Side-chain substitutions in a minibinder against a helix-turn-helix protein

The site posed a mixed chemical problem: a binder had to cover nonpolar helical surface while accommodating the acidic and basic side chains around it. The target was a helix-turn-helix domain-containing protein from Actinomycetes, and the starting design was a three-helix minibinder of 69 residues. All structures and changes in binding described here were computed, not observed experimentally.

Target sequence: MLPVLIRDSHRPLEDPDLKVAVADAMADSNTTAGGQRAASALAAWVAQYTGPPQTMALTANRMEDVVASDRSILRVDQLARRLDLSIRSLQRLSERYIGLPPLAVIRRYRLQEAAQRLREDPSVTVAQVAAELDYADHAHLTADFRRVLGLSPSRYRQQTISDRQALSDR

Starting binder: SRRRELLRALARSEEILREAFRTRGLPGFEIARLGREFLEASASDGDSSEEAKEALERLRSALREARAQ

Backbone model:
Amino acid sequence: MLPVLIRDSHRPLEDPDLKVAVADAMADSNTTAGGQRAASALAAWVAQYTGPPQTMALTANRMEDVVASDRSILRVDQLARRLDLSIRSLQRLSERYIGLPPLAVIRRYRLQEAAQRLREDPSVTVAQVAAELDYADHAHLTADFRRVLGLSPSRYRQQTISDRQALSDR
Amino acid sequence: SRRRELLRALARSEEILREAFRTRGLPGFEIARLGREFLEASASDGDSSEEAKEALERLRSALREARAQ
């Protein structure tokens, strides 16, 4: 990625170079490839801003990896036990180094997995998902689903219609 | 429809950004969101540099704060 992101390994990429790289990527006739190139240019620019990760940041990354790989984790107490941390330590770690409370991290992963199931399997109901994810009821799941994914579960199944409405509102 | 396609591509790019930023020990959800907002501002109004500049400065500020701990 030398020509776009790093003109010289001793100097950070300047803002004008980033803007040019992003603009070039956005002009790509292949919008998927253009979006990926724009994201990669930005990621490399951010990398020049940061040094190696701190030990506690790596612990937070491990916390997130555990949530992503173990779908049985639904509650903060389960996650804290798995990591051998107190709940308070886990909350401080997650908020400081991930930017969300740990329950929000857990729910974000579980809801993304549930959204995929709802699209792929017509027999899966919203009520079944709420029960599986330890929600009190359908309404609580729907509120969180909207908060995380921007749409209700039923509208998420009809993603094409919802995508057009969201784009037209902008 | 190119605008809609580009916005969909940028929505997918947020996961790329989040993964890249979490390997750096940054608050990945927040930094990825700000990064996507910058990319969207850069795409939404091709000749409007002011909105993109403001979005980039918000991202720079968040990066400085994350580094300061």
């Amino acid at each position: 990625m030398l020509p776009v992101l790093i003109r010289d390994s001793h100097r950070p990429l300047e803002d004008p170079d980033l803007k040019v790289a992003v603009a070039d990527a956005m002009a790509d006739s292949n919008t998927t490839a253009g979006g990926q190139r724009a994201a990669s240019a930005l990621a490399a620019w951010v990398a020049q801003y940061t040094g190696p990760p701190q030990t506690m940041a790596l612990t937070a990354n491990r916390m997130e990896d555990v949530v992503a790989s173990d779908r049985s984790i639904l509650r903060v107490d389960q996650l804290a036990r798995r990591l051998d941390l107190s709940i308070r330590s886990l909350q401080r770690l997650s908020e400081r180094y991930i930017g969300l409370p740990p329950l929000a991290v857990i729910r974000r992963y579980r809801l993304q997995e549930a959204a995929q199931r709802l699209r792929e399997d017509p027999s899966v109901t919203v009520a079944q998902v709420a029960a599986e994810l330890d929600y009190a009821d359908h309404a609580h799941l729907t509120a969180d689903f909207r908060r995380v994914l921007g749409l209700s579960p039923s509208r998420y199944r009809q993603q094409t219609i919802s995508d057009r409405q969201a784009l037209s509102d902008r | 429809s190119r605008r809609r396609e580009l916005l969909r591509a940028l929505a997918r790019s947020e996961e790329i950004l989040r993964e890249a930023f979490r390997t750096r020990g940054l608050p990945g959800f927040e930094i990825a969101r700000l990064g996507r907002e910058f990319l969207e501002a850069s795409a939404s109004d091709g000749d409007s540099s002011e909105e993109a500049k403001e979005a980039l400065e918000r991202l720079r500020s968040a990066l400085r704060e994350a580094r300061a701990q």

Substitutions always refer to the binder. Each mutant was made from, and compared with, the current lead, which was initially the starting design.

1. R24→Q + F29→Y + L56→F was predicted to strengthen binding and became the current lead. In helix 1, Q24 kept the contact with target A47 and added a hydrogen bond to the target's A43 backbone. In helix 2, Y29 traded packing against target I98 and L100 for a hydrogen bond to E64. In helix 3, the larger F56 reached target L18 and K19 as well as D15 and W45. No substitution could be credited individually.

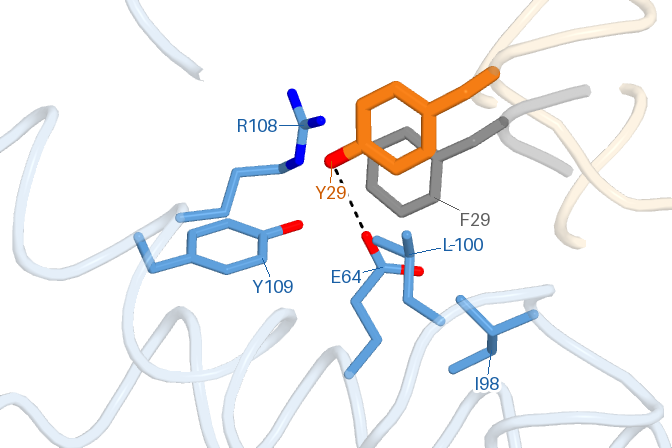
F29→Y near target E64, I98, L100 and R108, with the old side chain gray, the new one orange and target residues blue. Only one of the repeated predictions is pictured each time, with dashes for its possible hydrogen bonds; the discussion ignores those that don't recur across predictions.

2. P27→G was superior by the score and was carried forward. Both residues, in the loop after helix 1, only grazed target Y97 and I98. The hydrogen bonds just gained by Q24 and Y29 disappeared, while helix 1 recovered contact with target M26. Glycine's backbone freedom may have let the helices settle differently.

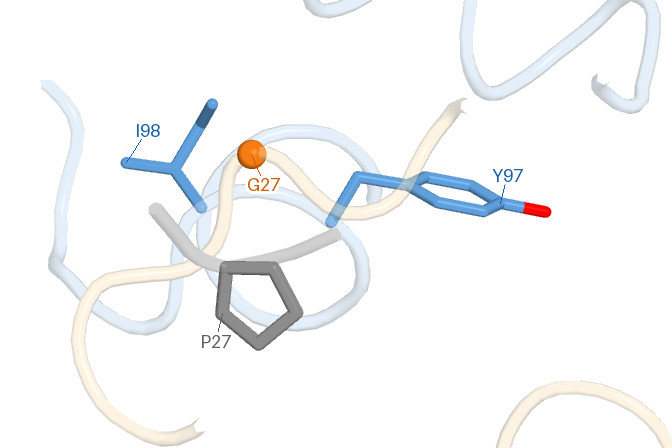
P27→G beside target Y97 and I98.

3. E5→A + A9→L + R22→E + L26→I was predicted to impair binding severely, and no reliable complex emerged. In helix 1, E5 and A9 had lain near target T31, while R22 had hydrogen-bonded to target N61 and paired with D65. Loop residue L26 had rested on target T50. Placing a carboxylate beside D65 was one plausible cause.

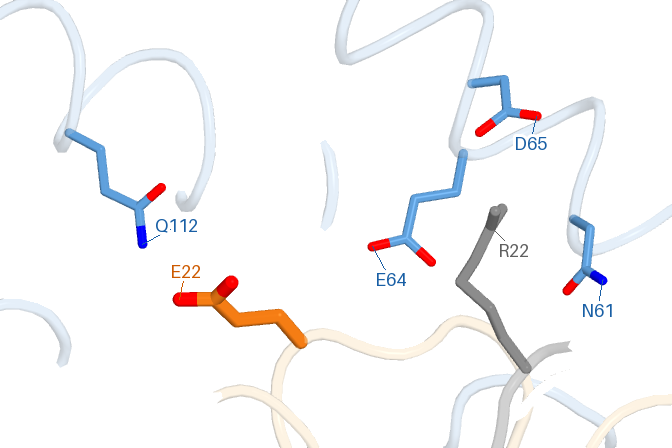
R22→E, overlaid on the earlier pose, with target N61, E64 and D65.

4. A9→Y + F38→L + L39→Y + Q69→S proved far inferior by the score, leaving the binding mode uncertain. In helix 2, F38 had contacted target L42, and L39 had nestled among target V22, M26, A38, A39 and L42, where tyrosine may have been too bulky. A9 and the terminal Q69 had made only marginal contact.

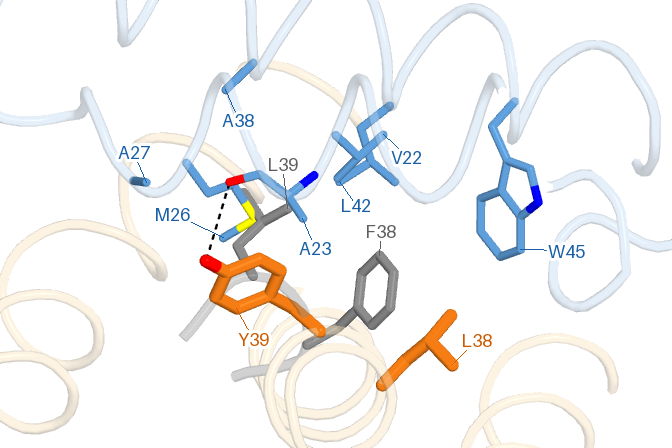
L39→Y and F38→L with target V22, M26, A38 and L42.

5. G27→D + G35→T + S49→I was predicted to weaken binding greatly and gave no dependable pose. G35 in helix 2 had just brushed target L42, and loop residues G27 and S49 had little or no contact. Losing the glycines may have cost flexibility or clearance, but the contacts did not explain the result.

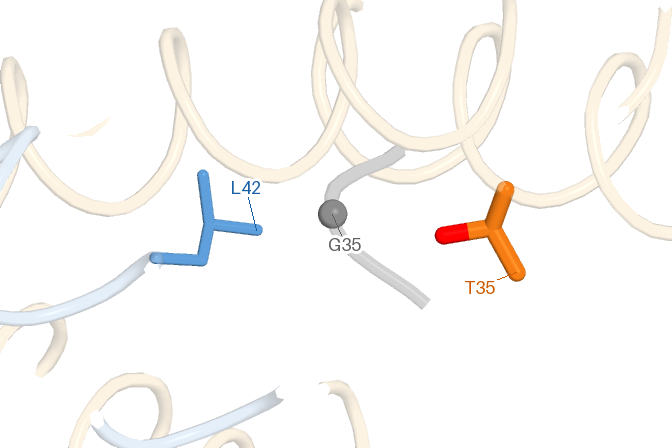
G35→T, overlaid on the earlier pose, beside target L42.

6. E5→Q left predicted binding essentially unchanged and was not retained. Glutamine lay against target T31 as glutamate had, suggesting that this helix 1 contact did not need a charge.

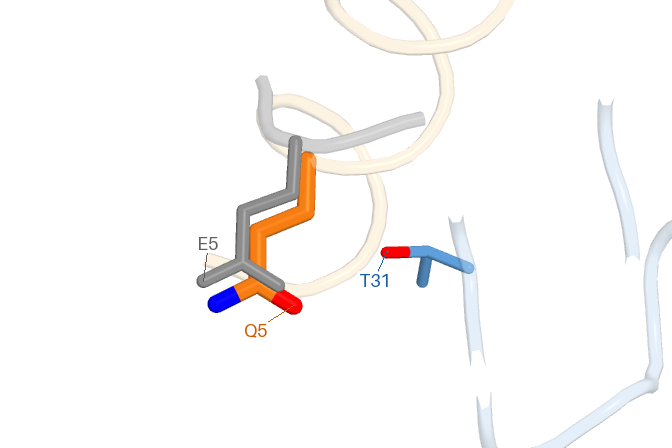
E5→Q beside target T31.

7. I16→R was level with the current lead by the score and was not kept. Isoleucine in helix 1 had skimmed target Q36 and A39. The longer arginine lay against Q36 without evident benefit.

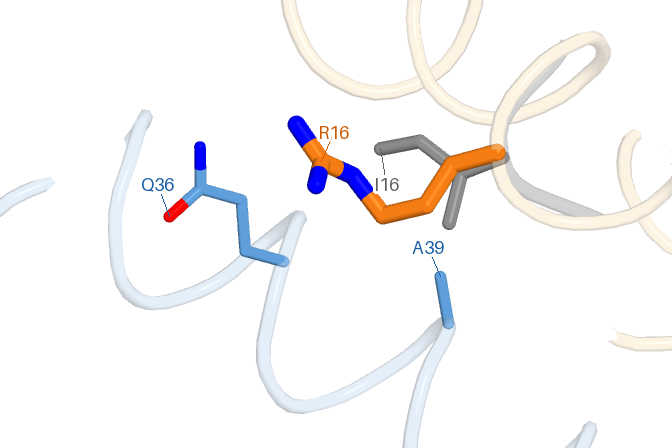
I16→R with target Q36 and A39.

8. For E5→I + Q24→E + G27→Q, binding was predicted to weaken sharply, and the binder could not be placed reliably. E5 had touched target T31 and Q24 target A47. The mutant put a charge at the end of helix 1 and again removed the loop glycine, but these effects were not separable.

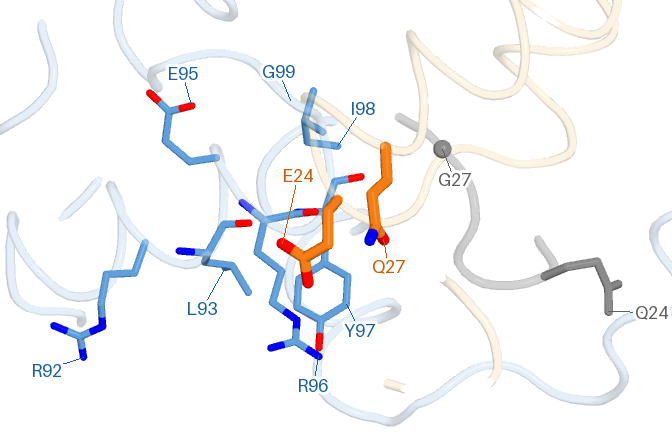
Q24→E and G27→Q, overlaid on the earlier pose, with target R96, Y97 and I98.

9. A43→P + L59→M + L63→A + R67→Q was far inferior by the score, with no trustworthy pose. A43 had contacted target M26, and proline there may have distorted helix 2. In helix 3, L59 had met target L42, L63 had covered W45, V46 and Y49, and R67 had hydrogen-bonded to the Y49 backbone. Shortening the latter two side chains probably sacrificed these contacts.

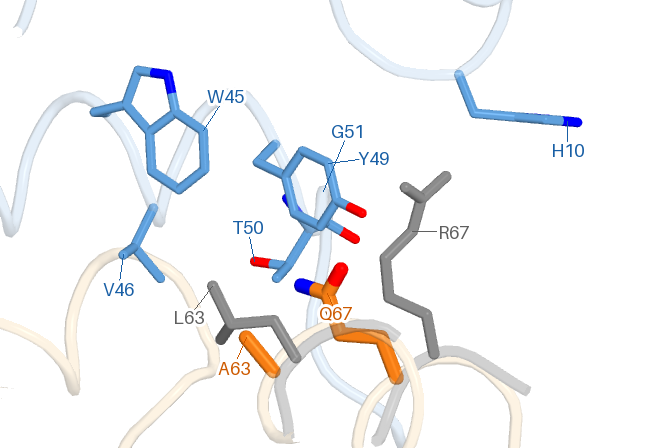
R67→Q and L63→A, overlaid on the earlier pose, with target W45, V46, Y49 and T50.

10. R22→L + L39→Y + A52→T was predicted to impair binding heavily and yielded no credible complex. Leucine could not reproduce R22's salt bridge to target D65, and tyrosine may again have crowded the patch around target V22 and M26. A52 in helix 3 had made no stable contact.

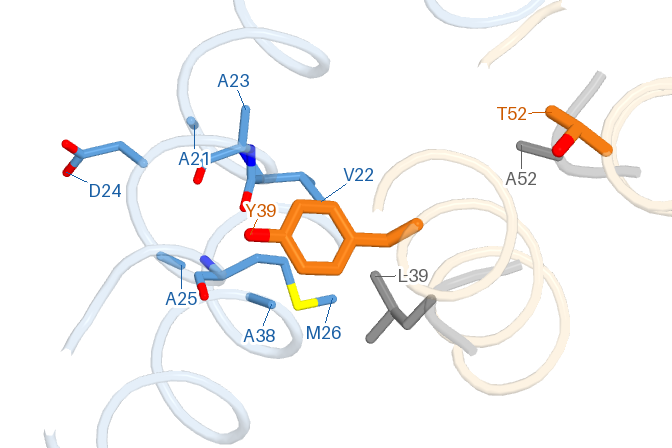
L39→Y and A52→T, overlaid on the earlier pose, with target V22, M26 and A38.

11. A9→P + F38→Y + L39→Q was inferior by the score. The binder shifted, bringing P9 against target V148 and L149. Y38 met target V22 instead of L42, and Q39 kept only M26 among the leucine's partners. A proline within helix 1 and polar groups on the nonpolar face of helix 2 could each have contributed.

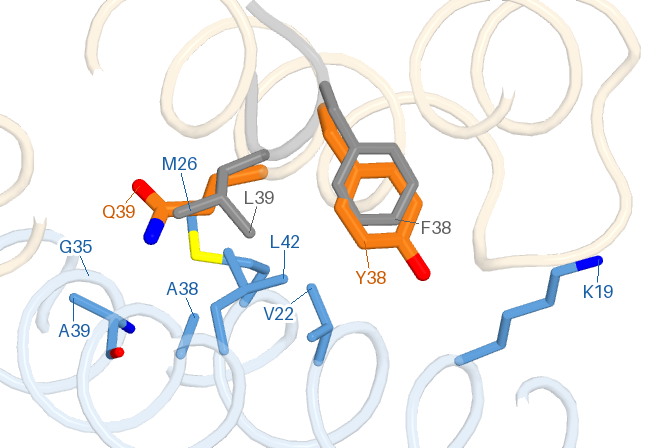
L39→Q and F38→Y with target V22, M26, A38 and L42.

12. E5→D + L6→F + F21→Y + Y29→P was predicted to weaken binding substantially. In the current lead, Y29 had hydrogen-bonded to target R108 and, backbone to backbone, to I98. Proline, which lacks a backbone NH, kept only the contact with target L100. In helix 1, Y21 retained target V46 but lost L42 and A43, D5 drew back from T31, and F6 stayed on M26.

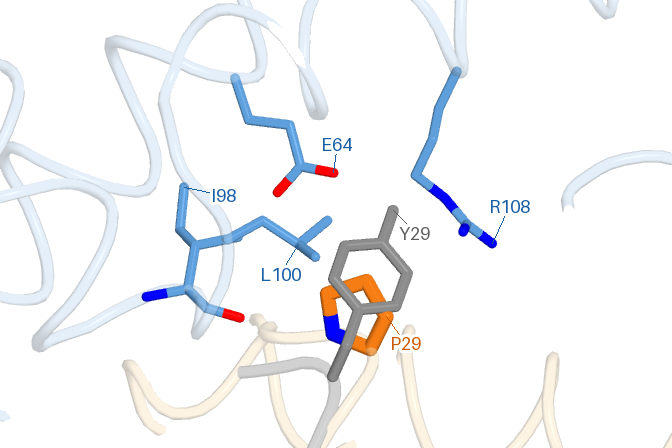
Y29→P with target I98, L100 and R108.

13. E5→R + R22→K + L59→R fell far below the current lead by the score, and its pose was unresolved. Lysine preserved the charge facing target D65 but lacked arginine's branched hydrogen-bonding group. R59 put a charge where leucine had met the nonpolar target L42. Either change, or the charge reversal near target T31, might have been responsible.

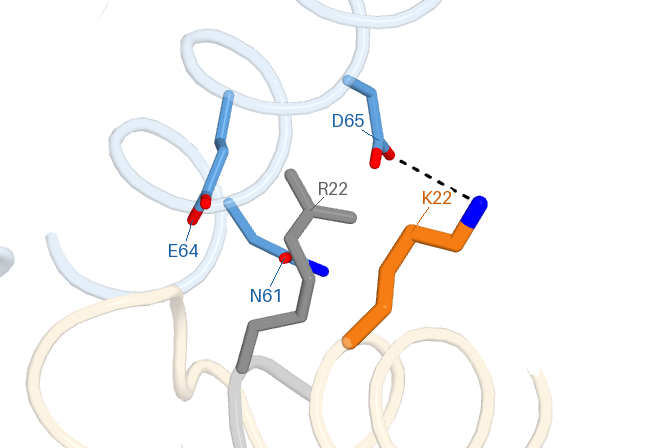
R22→K with target N61, E64 and D65.

14. L39→F + F56→I + R67→I was predicted to impair binding markedly, with no convincing placement. Phenylalanine may have overfilled the space around L39, while I56 offered less surface to target L18 and W45. The side chain of I67 could not hydrogen-bond to the target's Y49 backbone.

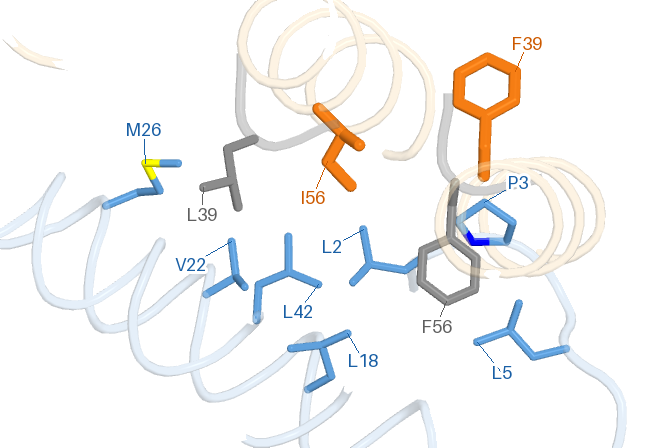
L39→F and F56→I, overlaid on the earlier pose, with target L18, V22, M26 and L42.

15. G27→V alone was far inferior by the score. Valine gained packing against target N61 and I98 and a backbone hydrogen bond to I98, but binder R2 and E5 lost their contacts around target M26, D28 and T31. As with proline, a less flexible loop may have compromised the placement of helix 1.

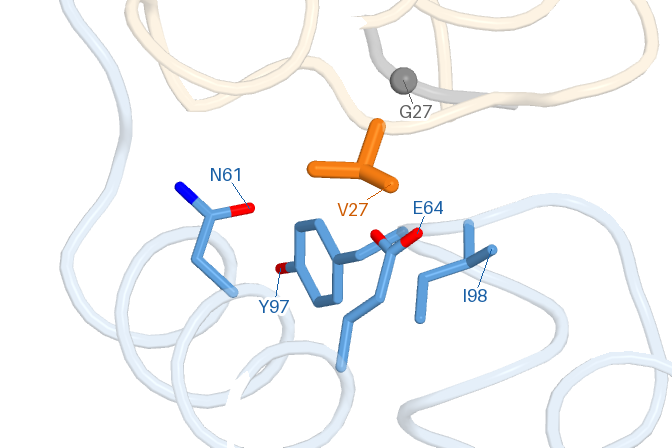
G27→V with target N61, Y97 and I98.

16. With G25→S + K53→V + F56→M + Q69→E, binding was predicted to weaken considerably, and no pose was well defined. Methionine removed the aromatic ring that had lain against target L18 and W45. Loop residue G25 and terminal Q69 had scarcely reached the target, and K53 in helix 3 had no lasting contact. The cause remained unclear.

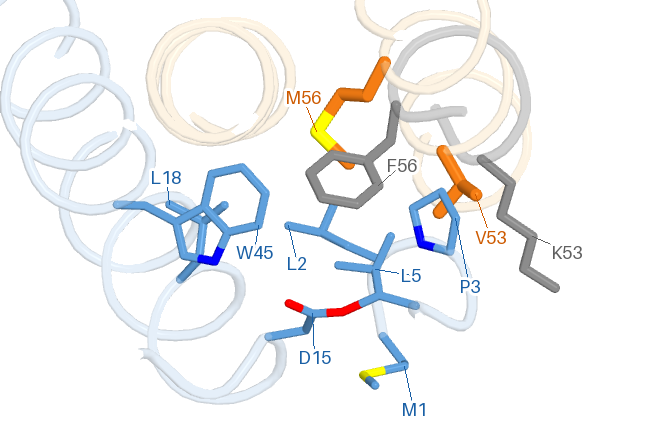
F56→M and K53→V, overlaid on the earlier pose, with target D15, L18 and W45.

17. E19→R + S42→V + R60→K + A66→L was predicted to improve binding and became the current lead. In helix 2, V42 packed against target V22 and A23, where serine had only grazed V22. In helix 3, K60 restored the salt bridge to target D15 that R60 had made in the starting design, and lay along W45 and Y49. L66 reached target R96 and Y97, while R19 in helix 1 made no stable contact. Added nonpolar packing and charge pairing plausibly shared the gain.

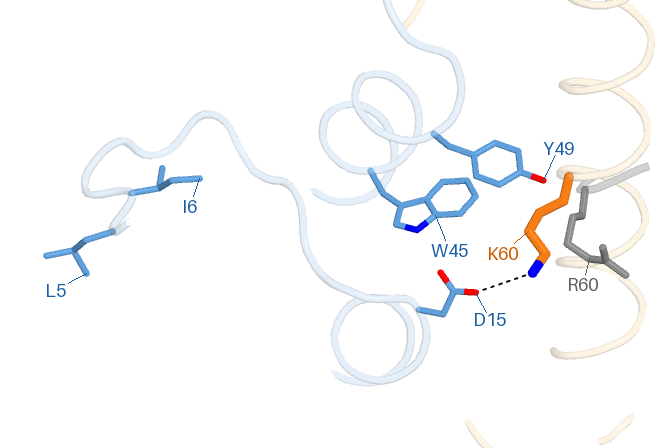
R60→K with target D15, W45 and Y49.

18. L26→N + Y29→W + L63→M + R67→P was much inferior by the score, and the binder shifted. P67 lost all of arginine's contacts, including hydrogen bonds to the target backbone at T50, G51 and P52. W29 kept the backbone bond to target I98 but lost the hydrogen bond to R108. N26 added a hydrogen bond to target T50, and M63 stayed on V46 and Y49, evidently without compensating.

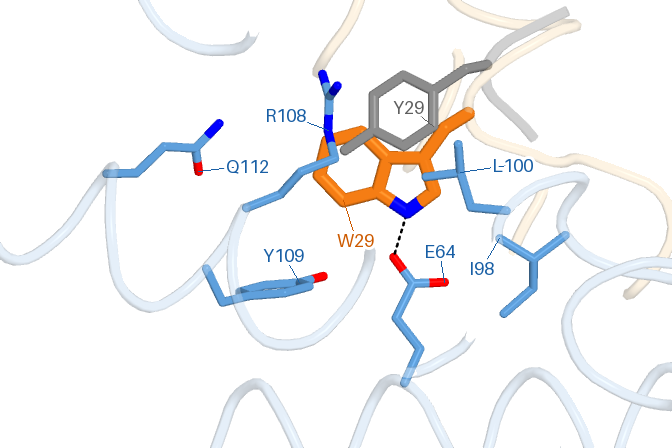
Y29→W with target I98, L100, R108 and Y109.

19. I16→R + G28→M + L59→F made no appreciable difference to predicted binding and was not adopted. R16 again met target Q36, loop residue M28 packed against Y97 and I98, and F59 reached V46 as well as L42. Binder L63 and L66 lost packing, which may have offset these gains.

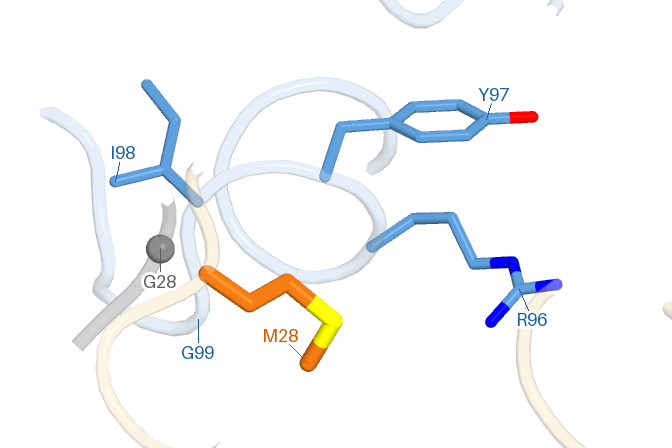
G28→M with target Y97 and I98.

Mutant 17 was the best design overall. It carried E19→R + R24→Q + P27→G + F29→Y + S42→V + L56→F + R60→K + A66→L, was far superior to the starting design by the score, and had a confidently modelled interface.

Final binder: SRRRELLRALARSEEILRRAFRTQGLGGYEIARLGREFLEAVASDGDSSEEAKEAFERLKSALRELRAQ

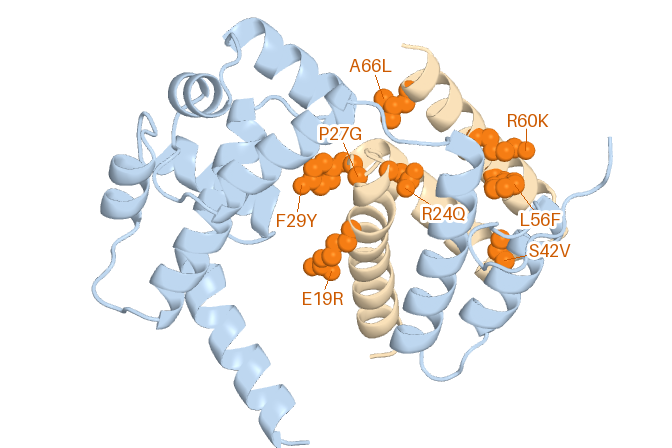
The final complex, with the target pale blue, the binder pale orange and side chains that differ from the start shown as orange spheres.

The predictions favored nonpolar binder side chains over the target's helical surface: F21, F38, L39, L59 and L63 across target V22, L42, V46 and Y49, V42 against V22 and A23, F56 against L18 and W45, and L66 against R96 and Y97. Around this core they favored basic residues, with binder R18, R22 and K60 paired to target E64, D65 and D15, and R67 bonded to the backbone from T50 to P52. Binder Y29 suited the patch formed by target I98, L100 and R108.

The clearest single-residue preference was for glycine over proline or valine at binder position 27, whereas E5→Q and I16→R were neutral. The predictions argued against replacing R22 or R67, aromatic or polar residues at position 39, loss of the ring at position 56, and new prolines in the helices, although that evidence came only from combined substitutions.